Student: The target is a family 2 glycosyltransferase from Klebsiella, possibly just one domain of it.

Target sequence: MCKVSVIVPVYNVEKYLPECIDSLLKQTFEDVEFIFVNDGSTDLSSNILEKYKELDQRIIIINKTNGGVVTTRPIGLKSATGQYIMFLDSDDTLPPNAIETMYSLANSNNCERLC

The starting binder is an antibody Fv, numbered sequentially along each chain: VH: QVQLQQSGAELVKPGASVKLSCKASGYTDDYYINYWVKQRPGQGLEWIGEILAIIDRKNFNEKFKSKATLTVDKSSSTAYMQLSSLTSEDSAVYYCTRRPRYDYWGQGTLVTVSA VL: DIQMTQSPASLSVSVGETVTITCRASENIHNNLAWYQQKQGKSPQLLVYAASKLADGVPSRFSGSGSGTQYSLKINSLQSEDFGSYYCQHSYRLRRTFGGGTKLEIK

A model of the two together, with the target as the first chain:
Amino acid sequence: MCKVSVIVPVYNVEKYLPECIDSLLKQTFEDVEFIFVNDGSTDLSSNILEKYKELDQRIIIINKTNGGVVTTRPIGLKSATGQYIMFLDSDDTLPPNAIETMYSLANSNNCERLC
Amino acid sequence: QVQLQQSGAELVKPGASVKLSCKASGYTDDYYINYWVKQRPGQGLEWIGEILAIIDRKNFNEKFKSKATLTVDKSSSTAYMQLSSLTSEDSAVYYCTRRPRYDYWGQGTLVTVSA
Amino acid sequence: DIQMTQSPASLSVSVGETVTITCRASENIHNNLAWYQQKQGKSPQLLVYAASKLADGVPSRFSGSGSGTQYSLKINSLQSEDFGSYYCQHSYRLRRTFGGGTKLEIK
Repeated sequence: MCKVSVIVPVYNVEKYLPECIDSLLKQTFEDVEFIFVNDGSTDLSSNILEKYKELDQRIIIINKTNGGVVTTRPIGLKSATGQYIMFLDSDDTLPPNAIETMYSLANSNNCERLC
Repeated sequence: QVQLQQSGAELVKPGASVKLSCKASGYTDDYYINYWVKQRPGQGLEWIGEILAIIDRKNFNEKFKSKATLTVDKSSSTAYMQLSSLTSEDSAVYYCTRRPRYDYWGQGTLVTVSA
Repeated sequence: DIQMTQSPASLSVSVGETVTITCRASENIHNNLAWYQQKQGKSPQLLVYAASKLADGVPSRFSGSGSGTQYSLKINSLQSEDFGSYYCQHSYRLRRTFGGGTKLEIK
């Protein structure tokens, strides 16, 4: 069990995905899992995920048939083992201290999710 | 197919610094972690730290955090480790290796610190 | 920091025997465990990764097992080329720690 699970839906985002993953791998907070739910991508998104997983085993890849982003977040949530849950869009990035700051705030207030 | 060639043996005085190199042949991208291992004569292996090349992310064994500085020159596919403020405790063989897709370790570099 | 306790520290065994080396982690490392072989004066060589997967070219007489905090390397029908030192290593949560090693010697 880790402290934070970050859930990232992925569909045909090869252009943006490297920056998103890079920002997650740069986080100062280490006790985290990164759950990427690949919603049946047809571009290089799947290949990019596999390359990064070889470099950081905190990356978890879940492949599913295309069903839209609304179907991908519940699958990621079901897989998550973190004390706290965080969602990130695959075209967004996080500042290096974002997870650490959010964890400290949530843990002080005894919250169950980061959203 | 990928081979790691380390720099030659070093004989240095206490208090000095030394910079060791580890060059990969056949490398074509930045998707690797280069890490370093210390082995004193007749002793076990110690992980020093690592660098993830694509984002320049560094992680260290706490014991070596102030001793070792890690860098990568991507254009020459060469990793470097600088050891500072050398003492006799730093006399060892230092190995480099890469993850993933590399079964090879460098041949080791002997560093001898003597007055 | 995750501690790795490897046992035994040394073994004296004969060719043809079966050997088991164990590693215990101070916390769950989720199969992020590797086994290395190091022969005298040589670089370490990967034997097993992900607790149970054999690296390319490693003979099938080697096998890794375990989960959670307890892991083992087994060498069936020991060959003369198998003598040397063996190390476990975890790679969990951006850190790597080697076990203390096991020296495997000819009896």

Where is the site?

Tutor: It spans helical target residues, including Asp22, Leu25, Lys51, Tyr52, Glu54 and Leu55, and loop residues such as Glu30, Asp31 and Gln57. All structures and outcomes here are computed predictions, untested by experiment. Each mutant is compared with the reference, the best design so far.

Student: Heavy Ile55 rests against target Asp22, Leu25 and Lys26, and light Arg93 forms a salt bridge with target Asp31. Is predicted binding less tight after heavy Ile55Arg with light Arg93Met?

Tutor: Yes, far less, and the model cannot place the antibody reliably. Arginine may suit the Leu25 and Lys26 patch poorly, but the two changes cannot be separated.

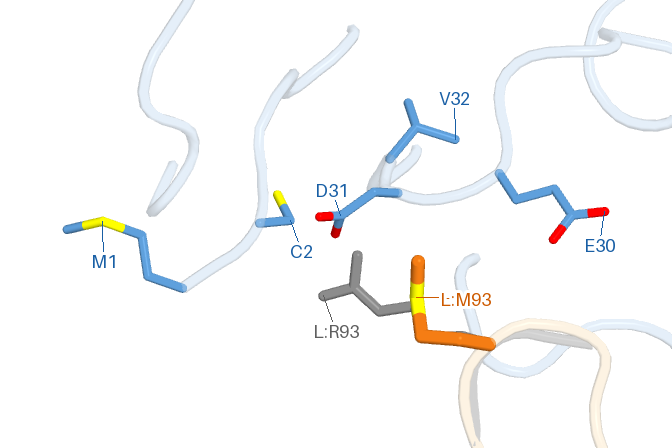
Light Arg93Met overlaid on the reference pose near target Glu30 and Asp31, with the old side chain gray, the new one orange and target residues blue. Here and below, any dashes link polar atoms that lie close in one sampled model; the discussion ignores those that don't recur across predictions.

Student: Heavy Arg57 hydrogen-bonds to the target's Leu25 backbone and pairs with Asp56, though close to the like-charged Arg58. Would heavy Arg57Ile leave binding unaffected?

Tutor: No, predicted binding drops sharply, with no dependable pose. Isoleucine can make neither polar interaction, and these probably outweigh any repulsion.

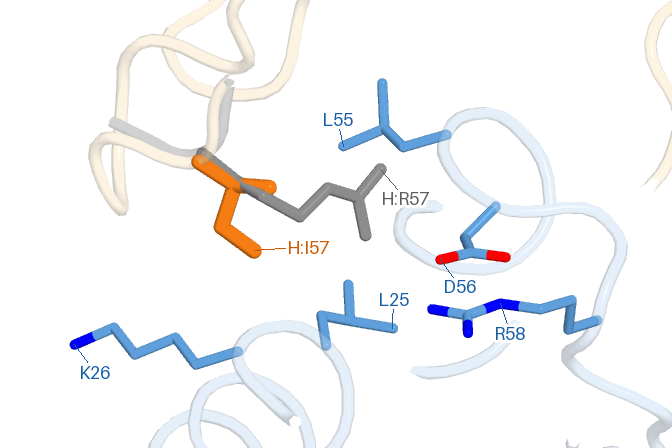
Heavy Arg57Ile overlaid on the reference pose near target Leu25, Asp56 and Arg58.

Student: Take heavy Arg57Asn at that same spot, with light Arg95Lys, where arginine pairs with target Glu30. Stronger or weaker?

Tutor: Much weaker in the model, again with uncertain placement. Asparagine is polar but short and uncharged, so it may be unable to replace arginine, though the lysine could also contribute.

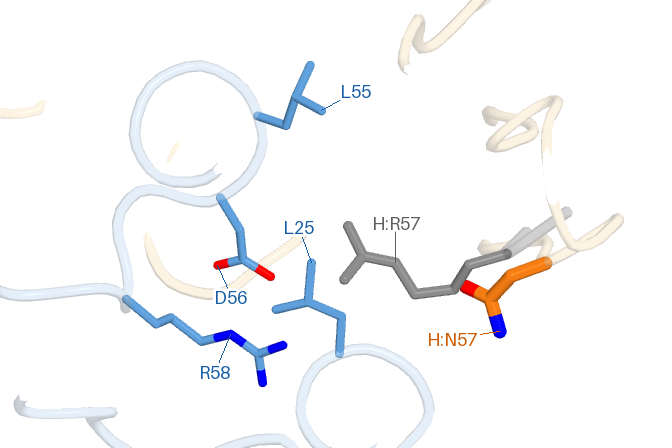
Heavy Arg57Asn overlaid on the reference pose near target Leu25, Asp56 and Arg58.

Student: Is the target held less tightly after light Arg95Leu alone, at the salt bridge to target Glu30?

Tutor: Yes, far less by prediction, and no convincing complex emerges. Leucine offers the carboxylate neither charge nor hydrogen bonds, which suggests this bridge is an anchor.

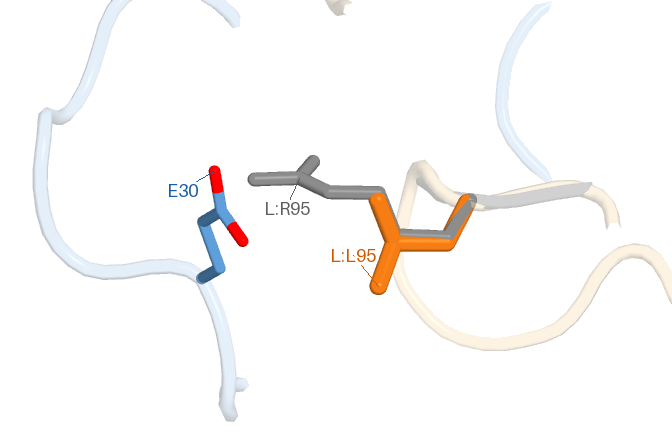
Light Arg95Leu overlaid on the reference pose near target Glu30.

Student: Heavy Arg101 has no lasting target contact, and light Ser91 grazes target Gln57. Would heavy Arg101Ser with light Ser91Tyr leave binding as it is?

Tutor: No, predicted binding rises, and this becomes the reference. Light Tyr91 lies against Gln57, while heavy Ser101 still has no steady partner. The added packing may help, but neither change is isolated.

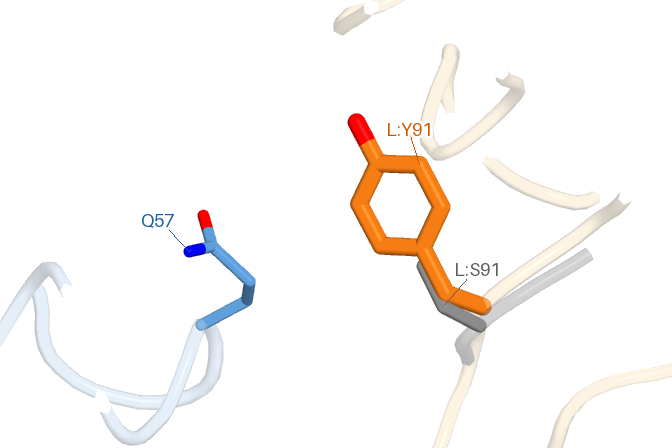
Light Ser91Tyr beside target Gln57.

Student: Heavy Arg99 brushes target Glu54, Leu55 and Gln57, and heavy Pro100 sits against Glu54 and Leu55. Does heavy Arg99Lys with Pro100Gly make a stronger or weaker binder?

Tutor: A stronger one, the model predicts, so both changes carry forward. Each new residue only skims Glu54 and Leu55, so the contacts don't explain the gain. Glycine might let the loop settle differently.

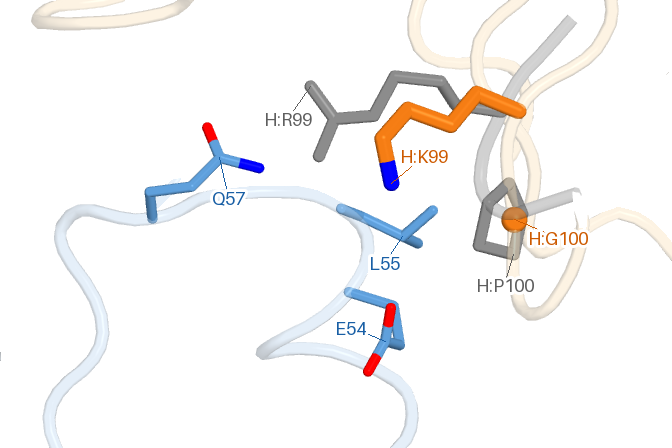
Heavy Arg99Lys and Pro100Gly near target Glu54, Leu55 and Gln57.

Student: Heavy Asp29 forms a salt bridge with target Lys51. Does heavy Asp29Leu loosen binding?

Tutor: Yes, the predicted loss is large. Leucine finds no stable contact, so the charge pairing with Lys51 appears important.

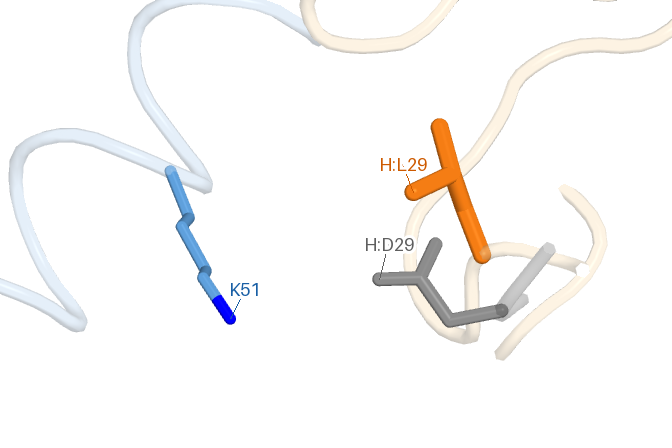
Heavy Asp29Leu near target Lys51.

Student: Light Tyr91 lies against target Gln57. Is binding unaffected by light Tyr91Leu?

Tutor: No, it is expected to drop. Leucine makes only glancing contact, and its branched, nonpolar side chain may be a poor neighbour for glutamine.

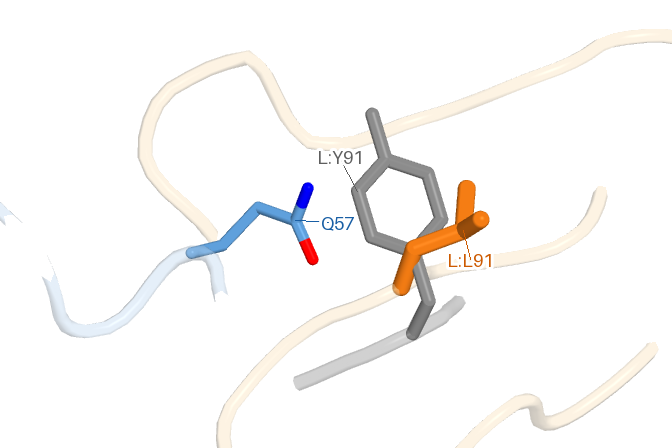
Light Tyr91Leu beside target Gln57.

Student: Heavy Ile33 packs against target Leu55, and light Leu94 against target Glu30 and Arg58. Is heavy Ile33Thr with light Leu94Ile stronger or weaker?

Tutor: Far weaker, as modelled. Light Ile94 keeps both partners, while heavy Thr33 scarcely reaches Leu55. Lost hydrophobic packing is a plausible cause, though isoleucine's different branching could matter too.

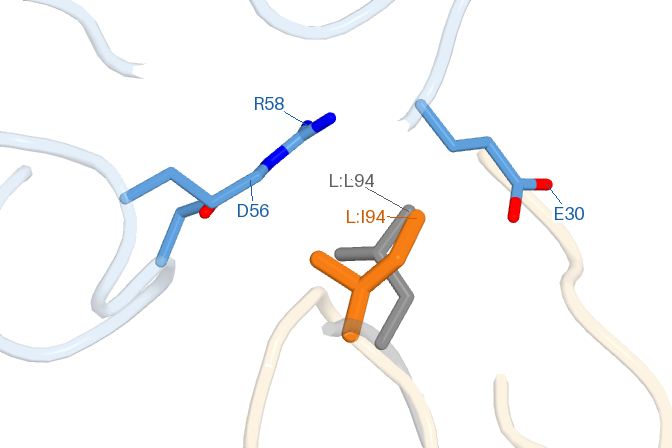
Light Leu94Ile near target Glu30, Asp56 and Arg58.

Student: Heavy Ile54 just brushes target Asp22 and Tyr52. Is the target bound less tightly after heavy Ile54Arg?

Tutor: No, more tightly by prediction, making this the reference. Arginine packs against both, forms a salt bridge with Asp22 and hydrogen-bonds to Tyr52. Its reach and charged tip apparently more than offset light Asn32 losing its packing against target Gln57.

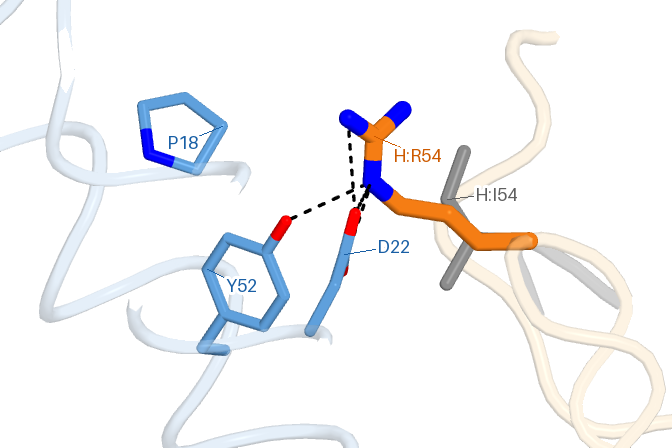
Heavy Ile54Arg near target Pro18, Asp22 and Tyr52.

Student: Heavy Ile55 covers target Asp22, Leu25 and Lys26, and heavy Asn59 grazes target Glu30. Would heavy Ile55Thr with Asn59Thr leave binding unchanged?

Tutor: No, computed binding falls steeply and the antibody sits differently. Heavy Thr55 has no steady contact, and heavy Thr59 brushes target Gln57 instead. Both mutants replacing heavy Ile55 fare badly, hinting that its nonpolar bulk matters, but each includes another change.

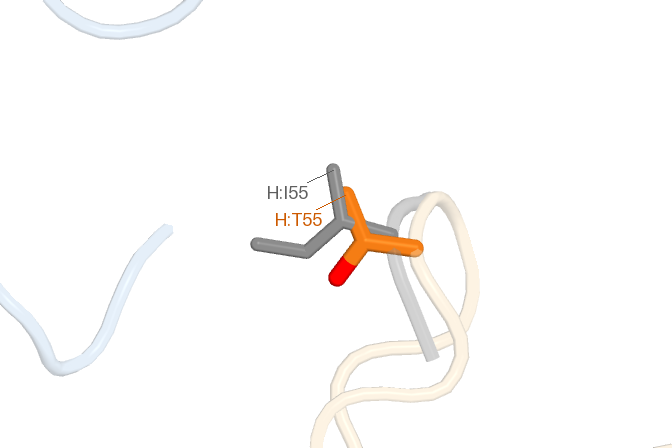
Heavy Ile55Thr, with the old binder overlaid on the new pose and no target residue close enough to draw.

Student: In the present reference, light Tyr91 packs against target Gln57 and makes a backbone hydrogen bond with it. Is light Tyr91Thr stronger or weaker?

Tutor: Neither; predicted binding is about equal, and tyrosine stays. Threonine hardly touches Gln57, much like leucine, so contacts don't explain their different outcomes. The ring seems dispensable here; perhaps a hydroxyl suits the spot, though the reference has also changed since the leucine mutant.

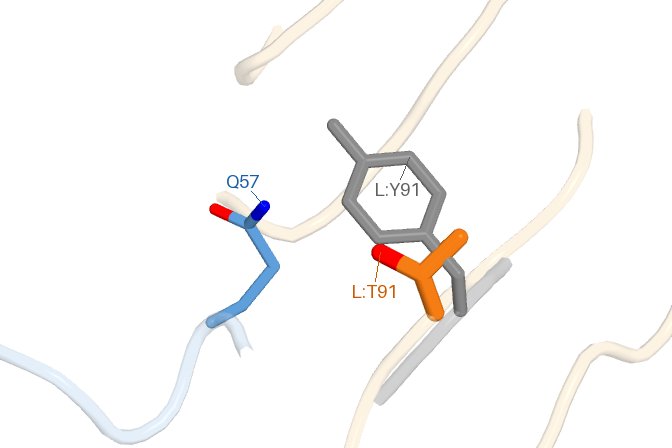
Light Tyr91Thr beside target Gln57.

Student: Light Arg93 pairs with target Asp31 and hydrogen-bonds to the target's Met1 backbone. Does light Arg93Leu loosen binding?

Tutor: No, modelled binding is about as tight, and the reference stands. Leucine merely skims target Glu30 and Asp31, so arginine's bonds seem to add little, perhaps because water competes for them. That casts suspicion on heavy Ile55Arg in the first mutant.

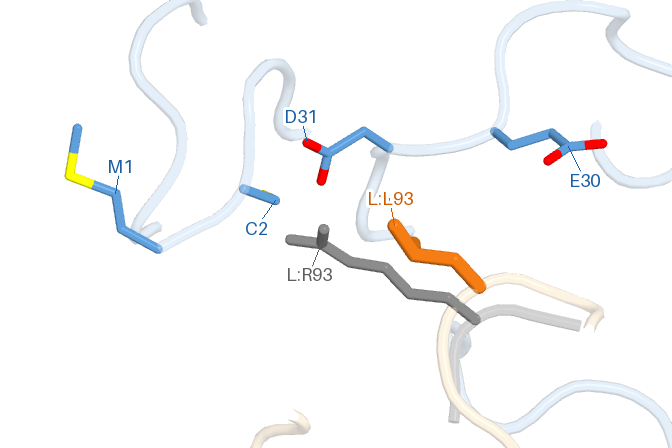
Light Arg93Leu near target Met1, Glu30 and Asp31.

Student: Heavy Tyr32 lightly touches target Leu55, and heavy Gly100 skims Glu54 and Leu55. Would heavy Tyr32Gly with Gly100Arg leave binding unaffected?

Tutor: No, the prediction is a large drop. Heavy Gly32 still grazes Leu55, and heavy Ser101 gains a hydrogen bond to Glu54. But heavy Arg100 lands near the target's positive Lys51, and heavy Asp29 loses its bridge to that lysine. Repulsion may be responsible, or removing the tyrosine may destabilize its loop.

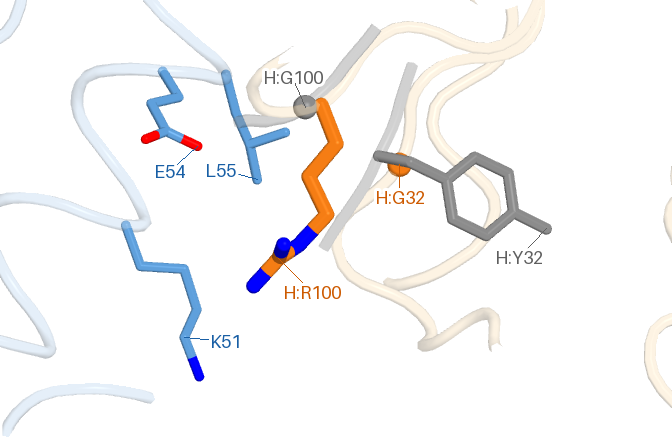
Heavy Tyr32Gly and Gly100Arg near target Lys51, Glu54 and Leu55.

Student: Heavy Tyr31 nestles against target Lys51, Tyr52 and Leu55, and light Leu94 against Glu30 and Arg58. Is heavy Tyr31Gln with light Leu94Ile stronger or weaker?

Tutor: Weaker, by prediction. Glutamine keeps Lys51 and Leu55 but loses Tyr52. Light Ile94 keeps its partners, and light Asn32 regains target Gln57. The missing aromatic contact may be the cost, though light Leu94Ile appears in two weaker mutants and cannot be cleared.

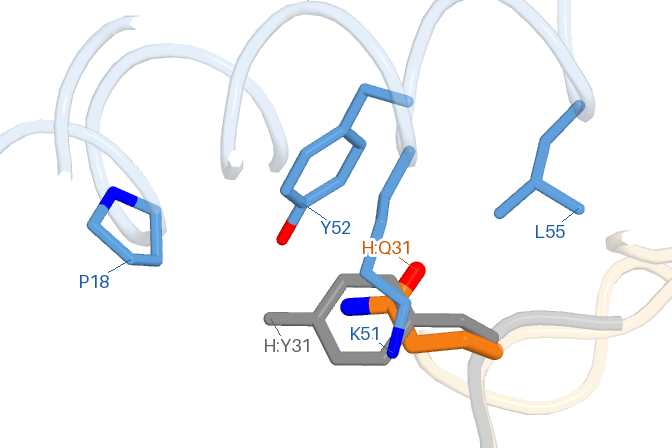
Heavy Tyr31Gln near target Lys51, Tyr52 and Leu55.

Student: Heavy Ile33 leans on target Leu55, and heavy Arg54 engages both Asp22 and Tyr52. Is binding less tight after heavy Ile33Pro with Arg54Lys?

Tutor: Yes, much less in the model. Lysine retains the Asp22 salt bridge but loses the packing and the Tyr52 hydrogen bond, while proline hardly reaches Leu55. Light Arg93 gains packing against target Asp31. Either change could be responsible, although proline echoes threonine's poor contact at heavy position 33.

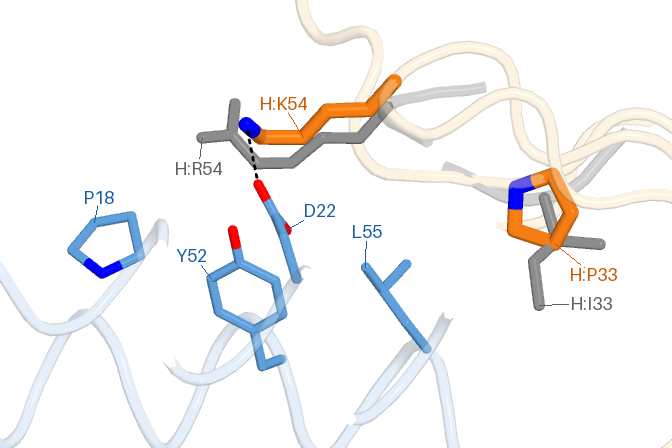
Heavy Ile33Pro and Arg54Lys near target Asp22, Tyr52 and Leu55.

Student: Which design is best overall?

Tutor: The one carrying heavy Ile54Arg, Arg99Lys, Pro100Gly and Arg101Ser with light Ser91Tyr. It is predicted to bind far better than the start, with a confidently modelled interface in which heavy Lys99 forms a salt bridge with target Glu54.

Final sequence: VH: QVQLQQSGAELVKPGASVKLSCKASGYTDDYYINYWVKQRPGQGLEWIGEILARIDRKNFNEKFKSKATLTVDKSSSTAYMQLSSLTSEDSAVYYCTRKGSYDYWGQGTLVTVSA VL: DIQMTQSPASLSVSVGETVTITCRASENIHNNLAWYQQKQGKSPQLLVYAASKLADGVPSRFSGSGSGTQYSLKINSLQSEDFGSYYCQHYYRLRRTFGGGTKLEIK

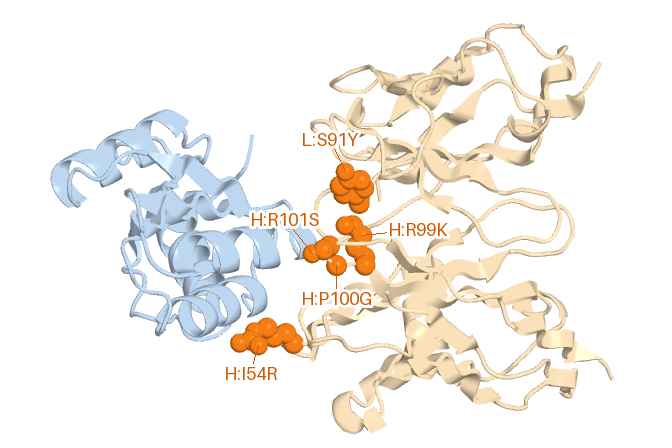
The final complex, with the target pale blue, the binder pale orange and side chains that differ from the start as orange spheres.

Student: So what does this target want from a binder?

Tutor: The predictions favor well-placed charges around hydrophobic packing. Single changes support arginine at heavy 54 for target Asp22 and Tyr52, arginine at heavy 57 for Asp56 and the Leu25 backbone, arginine at light 95 for Glu30, and aspartate at heavy 29 for Lys51.

Paired changes suggest, less firmly, keeping heavy Tyr31 and Ile33 against target Leu55, heavy Ile55 against Leu25, and light Leu94 against Glu30 and Arg58, along with heavy Lys99 and Gly100 near Glu54. Light 93 accepts arginine or leucine, while light 91 accepts tyrosine or threonine but does worse with leucine.

The predictions argue against making the anchoring charges nonpolar and, more tentatively, against shrinking the hydrophobic side chains or putting a positive charge beside target Lys51.